The site considered here, on an HD domain-containing protein from Bacillota, poses a problem of mixed chemistry. Its helices and loops carry many acidic side chains, interspersed with basic and nonpolar ones, and a binder has to make up for the water it strips from any charged group it covers.

Target sequence: MSVMNTFYGRTFDPMEMTEENVALEDIARALSLLCRGGGHIRHFYSVAQHSINCAKEAKARELPERMQLACLLHDASEAYISDIIRPVKEHLNNYLEIEAKIMSAVWKHFHLENLTEEEQQTWKEIDDAVLVYEFRHLMTGSLEMEAQELYSEPDVSERNWREIETEFQQWAERLICR

Starting minibinder, 63 residues: SLEEKLKGLQRYLQRVFKRLAKRAKSKEEKRFYALMQPKSFRFIRDILKKLFGEKYGRPKYIF

Computed backbone of the complex, before any changes:
């Protein structure tokens, strides 16, 4: 049996994760320290900063707070299994299976386990639109890809990770408190 | 071409719904137009994907 230890002292087997193991502070800290794109970007840009940008877009689109929270949390499994770039991840079936189980626990903890197919497609489309913006500003290659126009402007500047951790937690707490 | 016309329509509809949402006088109208923008994008994308292939699917090469 192998366990992980979070910075805030939680210990559990991530291969048998349940909603009781999920904690917002663990997610906020881990995601604010995970760099996107495998590091192939102009400067540090965390999964947490990306997640905030997705939540901001959902808000700018006038989506309900449950959808803003879903956008904020859609990559939260990466706090427990780490981030792997899409061209590699899509070939790692065990990773995808484990990630889905972890994300199921995350969704359940935040009462988002019953997102409809339309709601799921919506956060995925926001993710893709923000991603295209991120590519154009953070990466050096070319991209021929159509994406939805954004209502917001993602913050892709280099920011202190502790500021982003705090902002992520504040976004989540505002959206959870009802 | 049909492909080019569909892409042009997709961009046009996004601009129209975004403008209508910005000009809406009520929260209900704003929400309606804000929801229609991504739905119109998706509708045309699905047609483009069916006719012209997976290059119109989700991004696969970025992260």
């Amino acid at each position: 049996m192998s366990v992980m230890n979070t910075f805030y002292g939680r210990t559990f087997d991530p291969m048998e994760m349940t909603e009781e193991n999920v904690a917002l502070e663990d997610i906020a800290r881990a995601l604010s320290l995970l760099c996107r794109g495998g590091g192939h970007i102009r400067h540090f840009y965390s999964v947490a900063q990306h997640s905030i940008n997705c939540a901001k877009e959902a808000k700018a689109r006038e989506l309900p707070e449950r959808m803003q929270l879903a956008c904020l949390l859609h990559d939260a499994s990466e706090a427990y299994i780490s981030d792997i770039i899409r061209p590699v991840k899509e070939h790692l079936n065990n990773y995808l299976e484990i990630e889905a189980k972890i994300m199921s626990a995350v969704w359940k903890h935040f009462h988002l386990e019953n997102l409809t197919e339309e709601e799921q497609q919506t956060w995925k489309e926001i993710d893709d639109a923000v991603l295209v913006y991120e590519f154009r500003h953070l990466m050096t290659g070319s991209l021929e890809m159509e994406a939805q126009e954004l209502y917001s402007e993602p913050d892709v500047s280099e920011r202190n990770w502790r500021e982003i951790e705090t902002e992520f937690q504040q976004w989540a707490e505002r959206l959870i408190c009802r | 071409s049909l492909e080019e016309k569909l892409k042009g329509l997709q961009r046009y509809l996004q601009r129209v719904f975004k403008r209508l949402a910005k000009r809406a006088k009520s929260k209900e109208e704003k929400r309606f137009y804000a929801l229609m923008q991504p739905k119109s994008f998706r509708f045309i994308r699905d047609i483009l994907k069916k006719l012209f292939g997976e290059k119109y699917g989700r991004p696969k090469y970025i992260f």

All structures and binding outcomes below come from computational prediction, and none is measured. Each step alters the baseline, meaning the best design so far, and its substitutions are carried forward only if they improve on it.

The first step substitutes Q to H at position 37, in the binder's second helix. The starting design has no reliable placement on the target, so Q37 has no assignable partners. The modelled interaction is essentially unchanged. The variant cannot be placed reliably either, and the starting design remains the baseline.

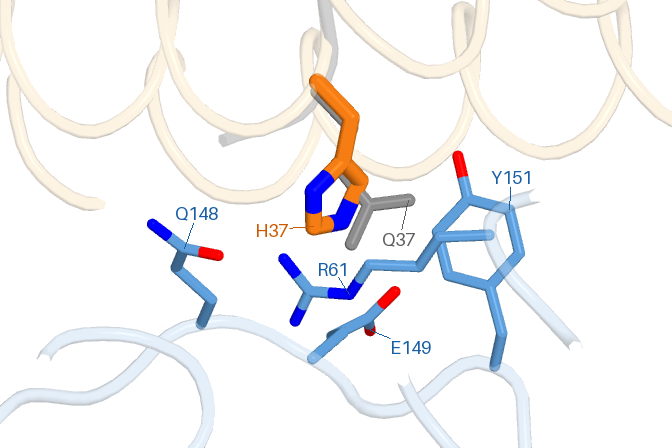
Q to H at position 37, with the old side chain in gray, the new one in orange, and target R61, Q148, E149 and Y151 in blue. Dashes in these pictures mark polar contacts in a single prediction; the text follows the consensus of the predictions, so the two can differ.

Step 2 combines R to L at position 42, in the second helix, with Y to I at position 61, in the binder's C-terminal loop. Neither original residue has defined contacts. The modelled interaction gets weaker, and with the pose still uncertain, no structural cause can be given.

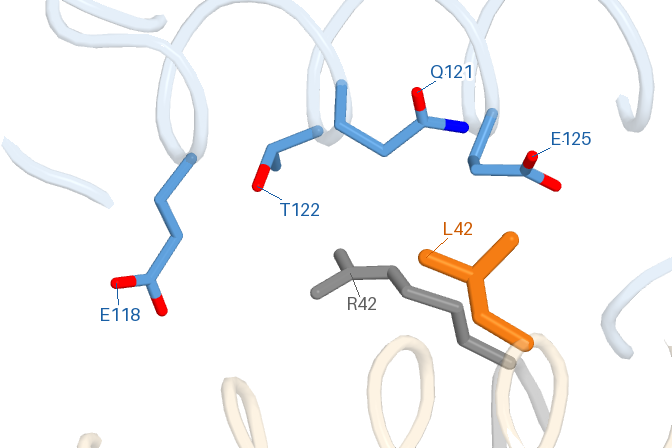
R to L at position 42, with target E118, Q121, T122 and E125.

Step 3 is K to R at position 30, another second-helix residue without assignable partners. The modelled interaction stays about level. The positive charge is preserved, and the placement remains unresolved.

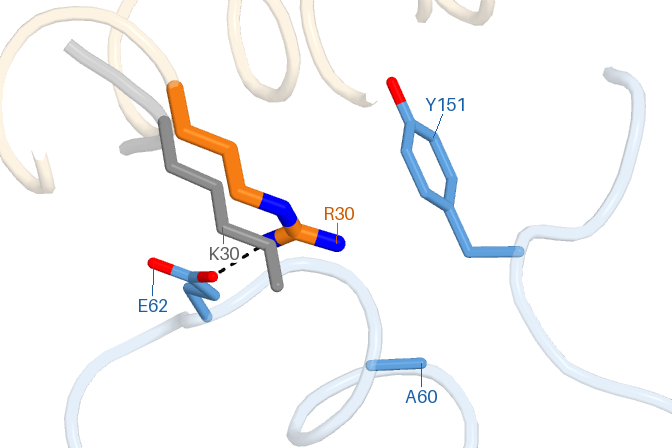
K to R at position 30, with target A60, E62 and Y151.

Step 4 substitutes P to M at position 38, where the proline in the second helix likewise has no defined contacts. The modelled interaction gets much stronger, and this design becomes the baseline. The binder now takes a credible pose, with M38 against target R61 and T122. Proline lacks the amide hydrogen that helical hydrogen bonding needs, so its removal probably regularizes the helix, while methionine adds a flexible nonpolar contact.

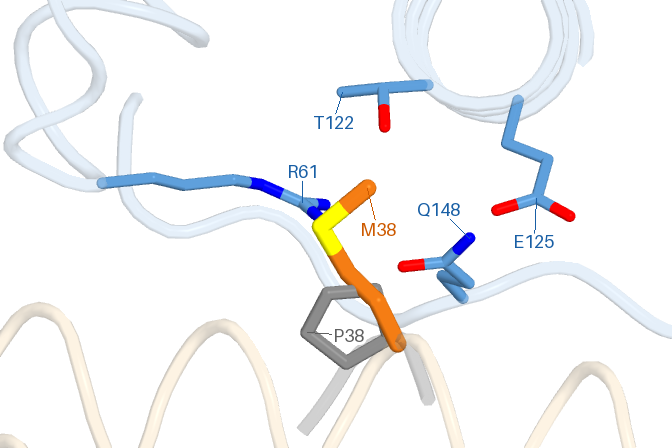
P to M at position 38, with target R61, T122, E125 and Q148.

Step 5 makes two second-helix substitutions, K to D at position 27 and F to K at position 41. K27 rests on target E62, and F41 lies across target E146, A147 and Q148. The result is a far weaker modelled interaction, and the pose becomes uncertain again. Repulsion between D27 and target E62, loss of the aromatic surface, or both could be responsible.

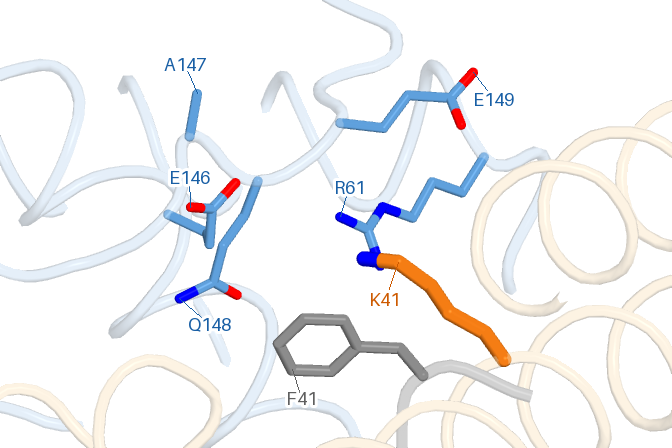
F to K at position 41, with target R61 and E146 through E149.

Step 6 pairs F to Y at position 17, in the first helix, with R to G at position 31, in the second. F17 grazes target Y151, and R31 contacts target E62 and P64. The modelled interaction strengthens, and both substitutions are kept. Y17 still only grazes Y151, and G31 has little contact with target R61 and E62. Elsewhere, binder K7 and Q14 reach target E146 and E149, respectively, and binder K30 hydrogen bonds to the backbone of target A60, although M38 leaves target R61. The helices may settle differently, but neither substitution can be credited alone.

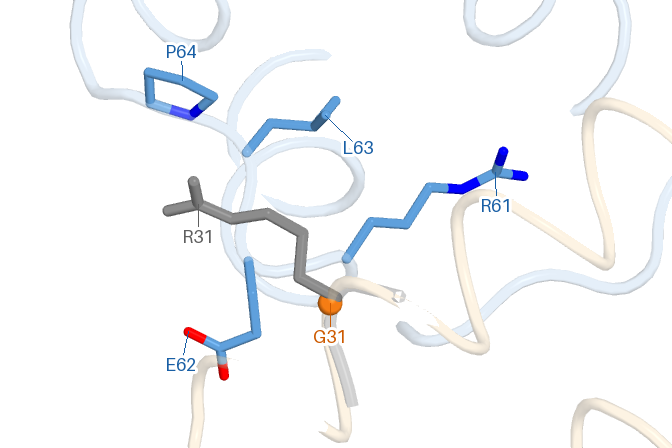
R to G at position 31, with target R61, E62, L63 and P64.

Step 7 repeats K to R at position 30 and adds F to R at position 63. Besides its hydrogen bond, K30 forms a salt bridge with target E62. The terminal F63 sits among target R36, G37, I41, L131, E134 and M139, with a main-chain hydrogen bond to R86. Little changes in the strength of the modelled interaction, and the baseline stands. R30 keeps the salt bridge without the hydrogen bond, while R63 gives up the ring's contacts and approaches the like charge of target R36. The contacts do not explain this tolerance.

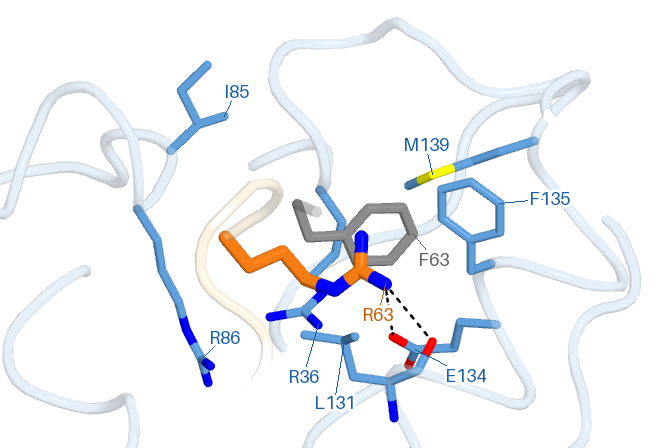
F to R at position 63, with target R36, R86, L131, E134, F135 and M139.

Step 8 makes K to Y at position 60 and F to L at position 63. In the binder's loop, K60 skims target R86 and P87, and F63 occupies the patch just described. The modelled interaction holds about steady, so neither substitution is kept. Y60 remains peripheral, and L63 packs only against target R36 and M139. Together with the previous step, this suggests that the terminal ring contributes less than its contacts imply.

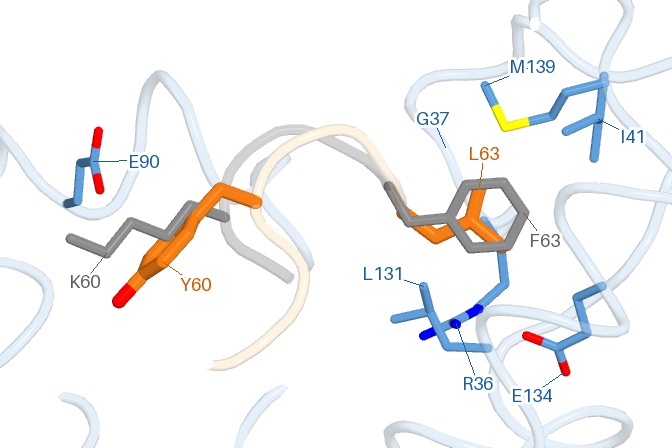
F to L at position 63 and K to Y at position 60, with target R36, I41, E90, L131 and M139.

Step 9 alters the first helix with K to A at position 18 and A to E at position 21. K18 forms a salt bridge with target E149 and a hydrogen bond to the backbone of target L150, while A21 lies against target Y151. The modelled interaction weakens sharply. The binder adopts a different pose, in which neither new residue makes a consistent contact. Removing the lysine's polar bonds and putting a carboxylate at a small nonpolar contact are both plausible causes.

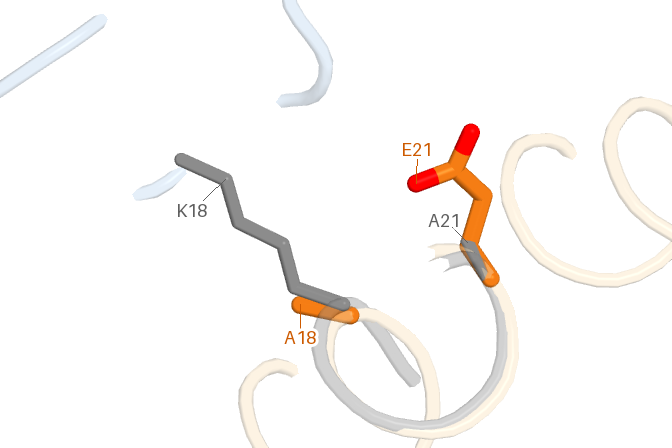
K to A at position 18 and A to E at position 21, with the old binder laid onto the new pose and no target residue near enough to draw.

Step 10 combines F to L at position 41 with R to L at position 42. F41 covers target E146 through Q148, and R42 forms salt bridges with target E118 and E125 while touching Q121. A weaker modelled interaction follows. L41 reaches only target Q148, and L42 touches target E125 without any charge pairing. Reduced packing and lost salt bridges probably account for this. Both variants carrying L42 fare worse, though neither isolates it.

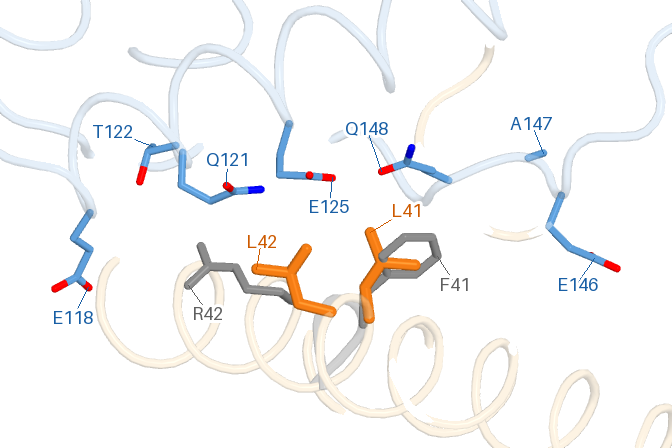
F to L at position 41 and R to L at position 42, with target E118, Q121, E125 and E146 through Q148.

Step 11 makes K to M at position 7, in the first helix, and A to R at position 34, in the second. K7 contacts target E146, and A34 sits against target R61 and Y151. The modelled interaction gets much weaker. M7 scarcely reaches E146, whereas R34 gains a salt bridge with target E62 and a hydrogen bond to the R61 backbone. However, binder A21, K27 and K30 lose their respective contacts with target Y151, E62 and A60. The long arginine may displace its neighbours, although M7 could share the cost.

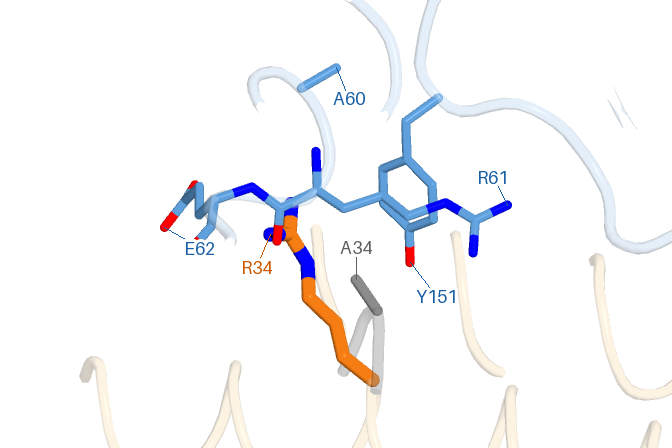
A to R at position 34, with target A60, R61, E62 and Y151.

Step 12 tests K to R at position 60, where the lysine lightly brushes target R86 and P87. The modelled interaction is about as strong as before, and the baseline is retained. R60 adds only a glancing contact with target E90, consistent with a position at the edge of the interface.

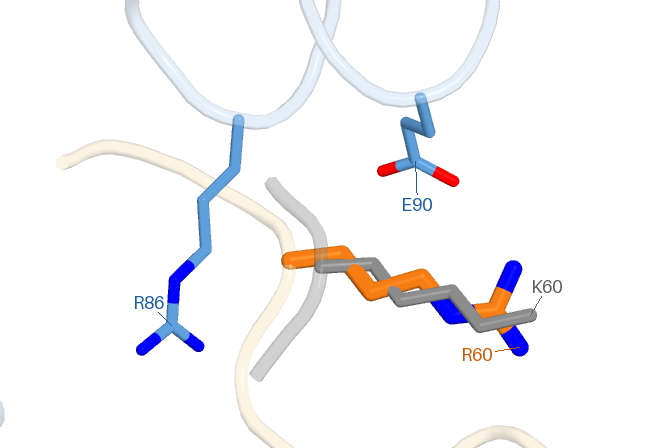
K to R at position 60, with target R86 and E90.

Step 13 pairs K to V at position 7 with Q to N at position 14, both in the first helix. K7 lies against target E146, while Q14 contacts target Q148 and E149 and hydrogen bonds to the E149 backbone. The modelled interaction gets stronger, and both substitutions enter the baseline. V7 keeps the E146 contact, and N14 still touches E149 but bonds to the backbone of target A147. Binder R11 and Q37 gain packing against target E146 and Q148, respectively. The shorter side chains may together allow a closer fit to this target loop.

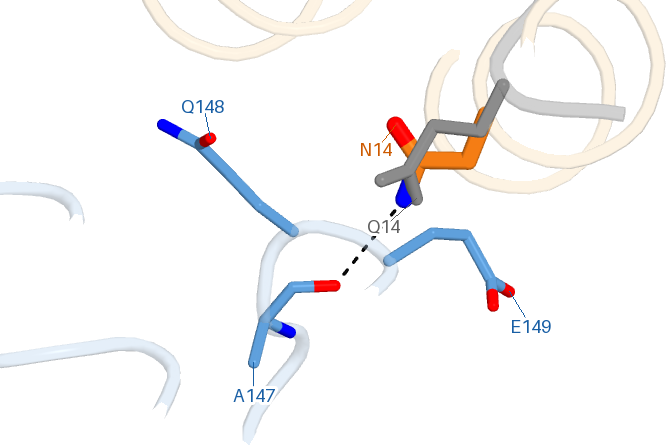
Q to N at position 14, with target A147, Q148 and E149.

Step 14 substitutes R to E at position 58, in the binder's loop. R58 forms salt bridges with target D127 and D128, contacts target K124 and lies near the like charge of target R86. The modelled interaction weakens. E58 makes only marginal contact with target D128 and M145. Pairing with the aspartates apparently outweighs any repulsion from R86.

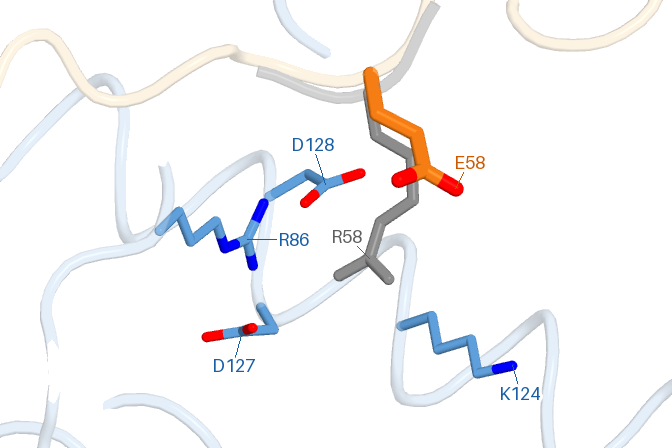
R to E at position 58, with target R86, K124, D127 and D128.

Step 15 combines Q to N at position 37 with K to R at position 60. Q37 fits against target Q148, E149 and Y151, while K60 skims target R86, P87 and E90. The modelled interaction becomes far weaker, even though N37 hydrogen bonds to Q148 and Y151 and R60 forms a salt bridge with E90. Binder R11 and A21 lose packing against target E146 and Y151, and N14 loses its bond to target A147. Since R60 alone is neutral on the previous baseline, N37 is the likelier cause, perhaps because the shorter amide shifts the binder as it reaches its partners.

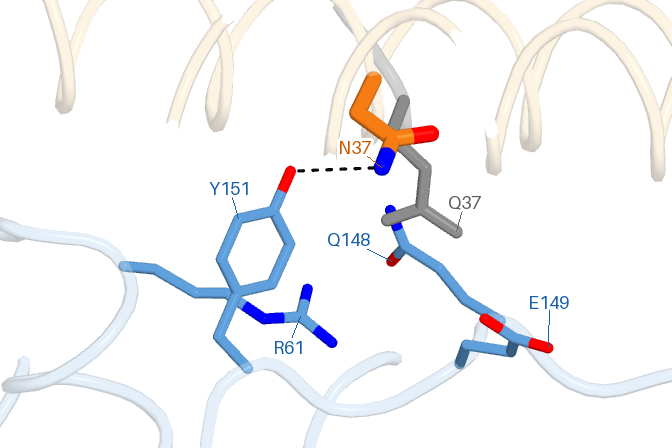
Q to N at position 37, with target R61, Q148, E149 and Y151.

Step 16 makes A to G at position 34 and Q to E at position 37. A34 touches target R61 and Y151, and Q37 touches target Q148, E149 and Y151. Here the modelled interaction weakens greatly, and no dependable pose remains. Glycine may loosen the helix and remove packing, while glutamate may be repelled by target E149. The two effects cannot be separated.

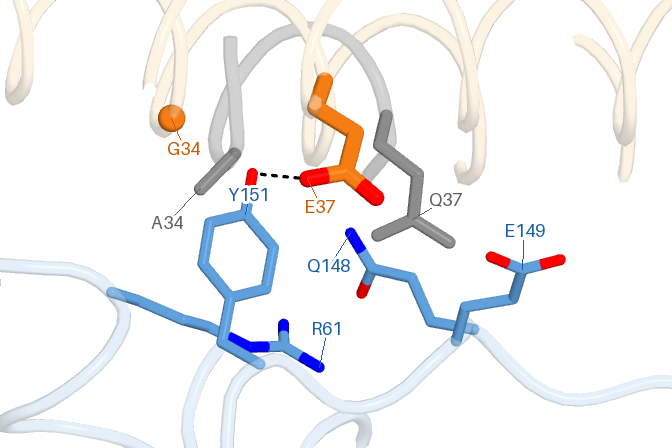
A to G at position 34 and Q to E at position 37, with target R61, Q148, E149 and Y151.

Step 17 pairs M to F at position 38 with K to Y at position 60. M38 now rests on target T122 and Q148, and K60 remains at the fringe of target R86, P87 and E90. The modelled interaction gets much weaker. Y60 stays peripheral, while F38 adds contacts with target R61, E125 and I126. Binder R11, A34 and Q37 lose packing against target E146, R61 and Q148, respectively. The rigid ring may pry nearby contacts apart. The tolerance of Y60 in step 8 supports this reading without proving it.

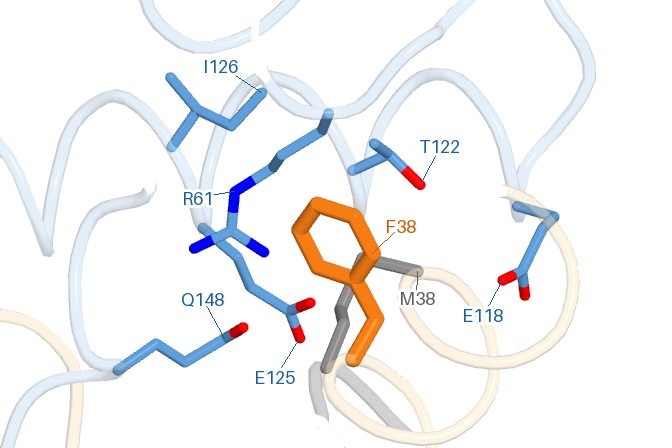
M to F at position 38, with target R61, T122, E125, I126 and Q148.

The best design overall is that of step 13, carrying V7, N14, Y17, G31 and M38. Its interface is predicted with confidence, and its modelled interaction is far stronger than that of the starting design.

Final sequence: SLEEKLVGLQRYLNRVYKRLAKRAKSKEEKGFYALMQMKSFRFIRDILKKLFGEKYGRPKYIF

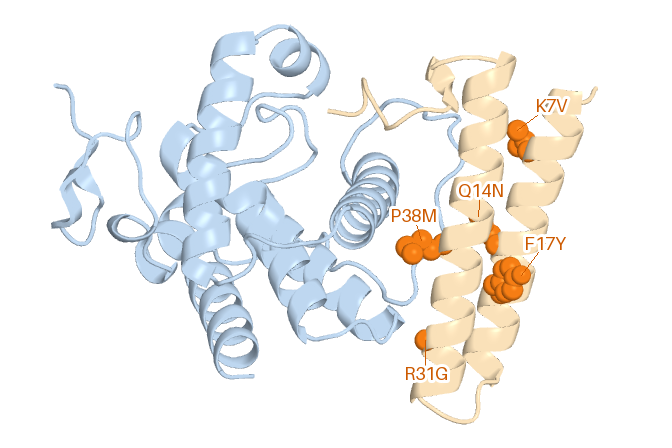
The final complex, with the target in pale blue, the binder in pale orange and the side chains that differ from the start as orange spheres.

The predictions favor a binder whose two helices fit closely against the target loop from E146 to Y151. In the best design, the first helix supplies V7, a short amide at position 14, alanine at 21, and positive charges at 11 and 18 that pair with target E146 and E149. The second supplies alanine at 34, glutamine at 37, an aromatic ring at 41 and a flexible methionine at 38, the only improvement isolated as a single substitution. Around this core, basic binder residues meet target acids: K27 and K30 at E62, R42 at E118 and E125, R45 at E125, and R58 at D127 and D128. Binder positions 60 and 63 appear more permissive.

The predictions disfavor proline at binder position 38 and charge reversal at 58. With the caveat that the evidence comes from paired substitutions, they also disfavor phenylalanine at 38, glycine or arginine at 34, asparagine or glutamate at 37, acids at 21 or 27, and the loss of K18, F41 or R42. On this surface, added contacts at one position are not expected to help when they come at the expense of the surrounding fit.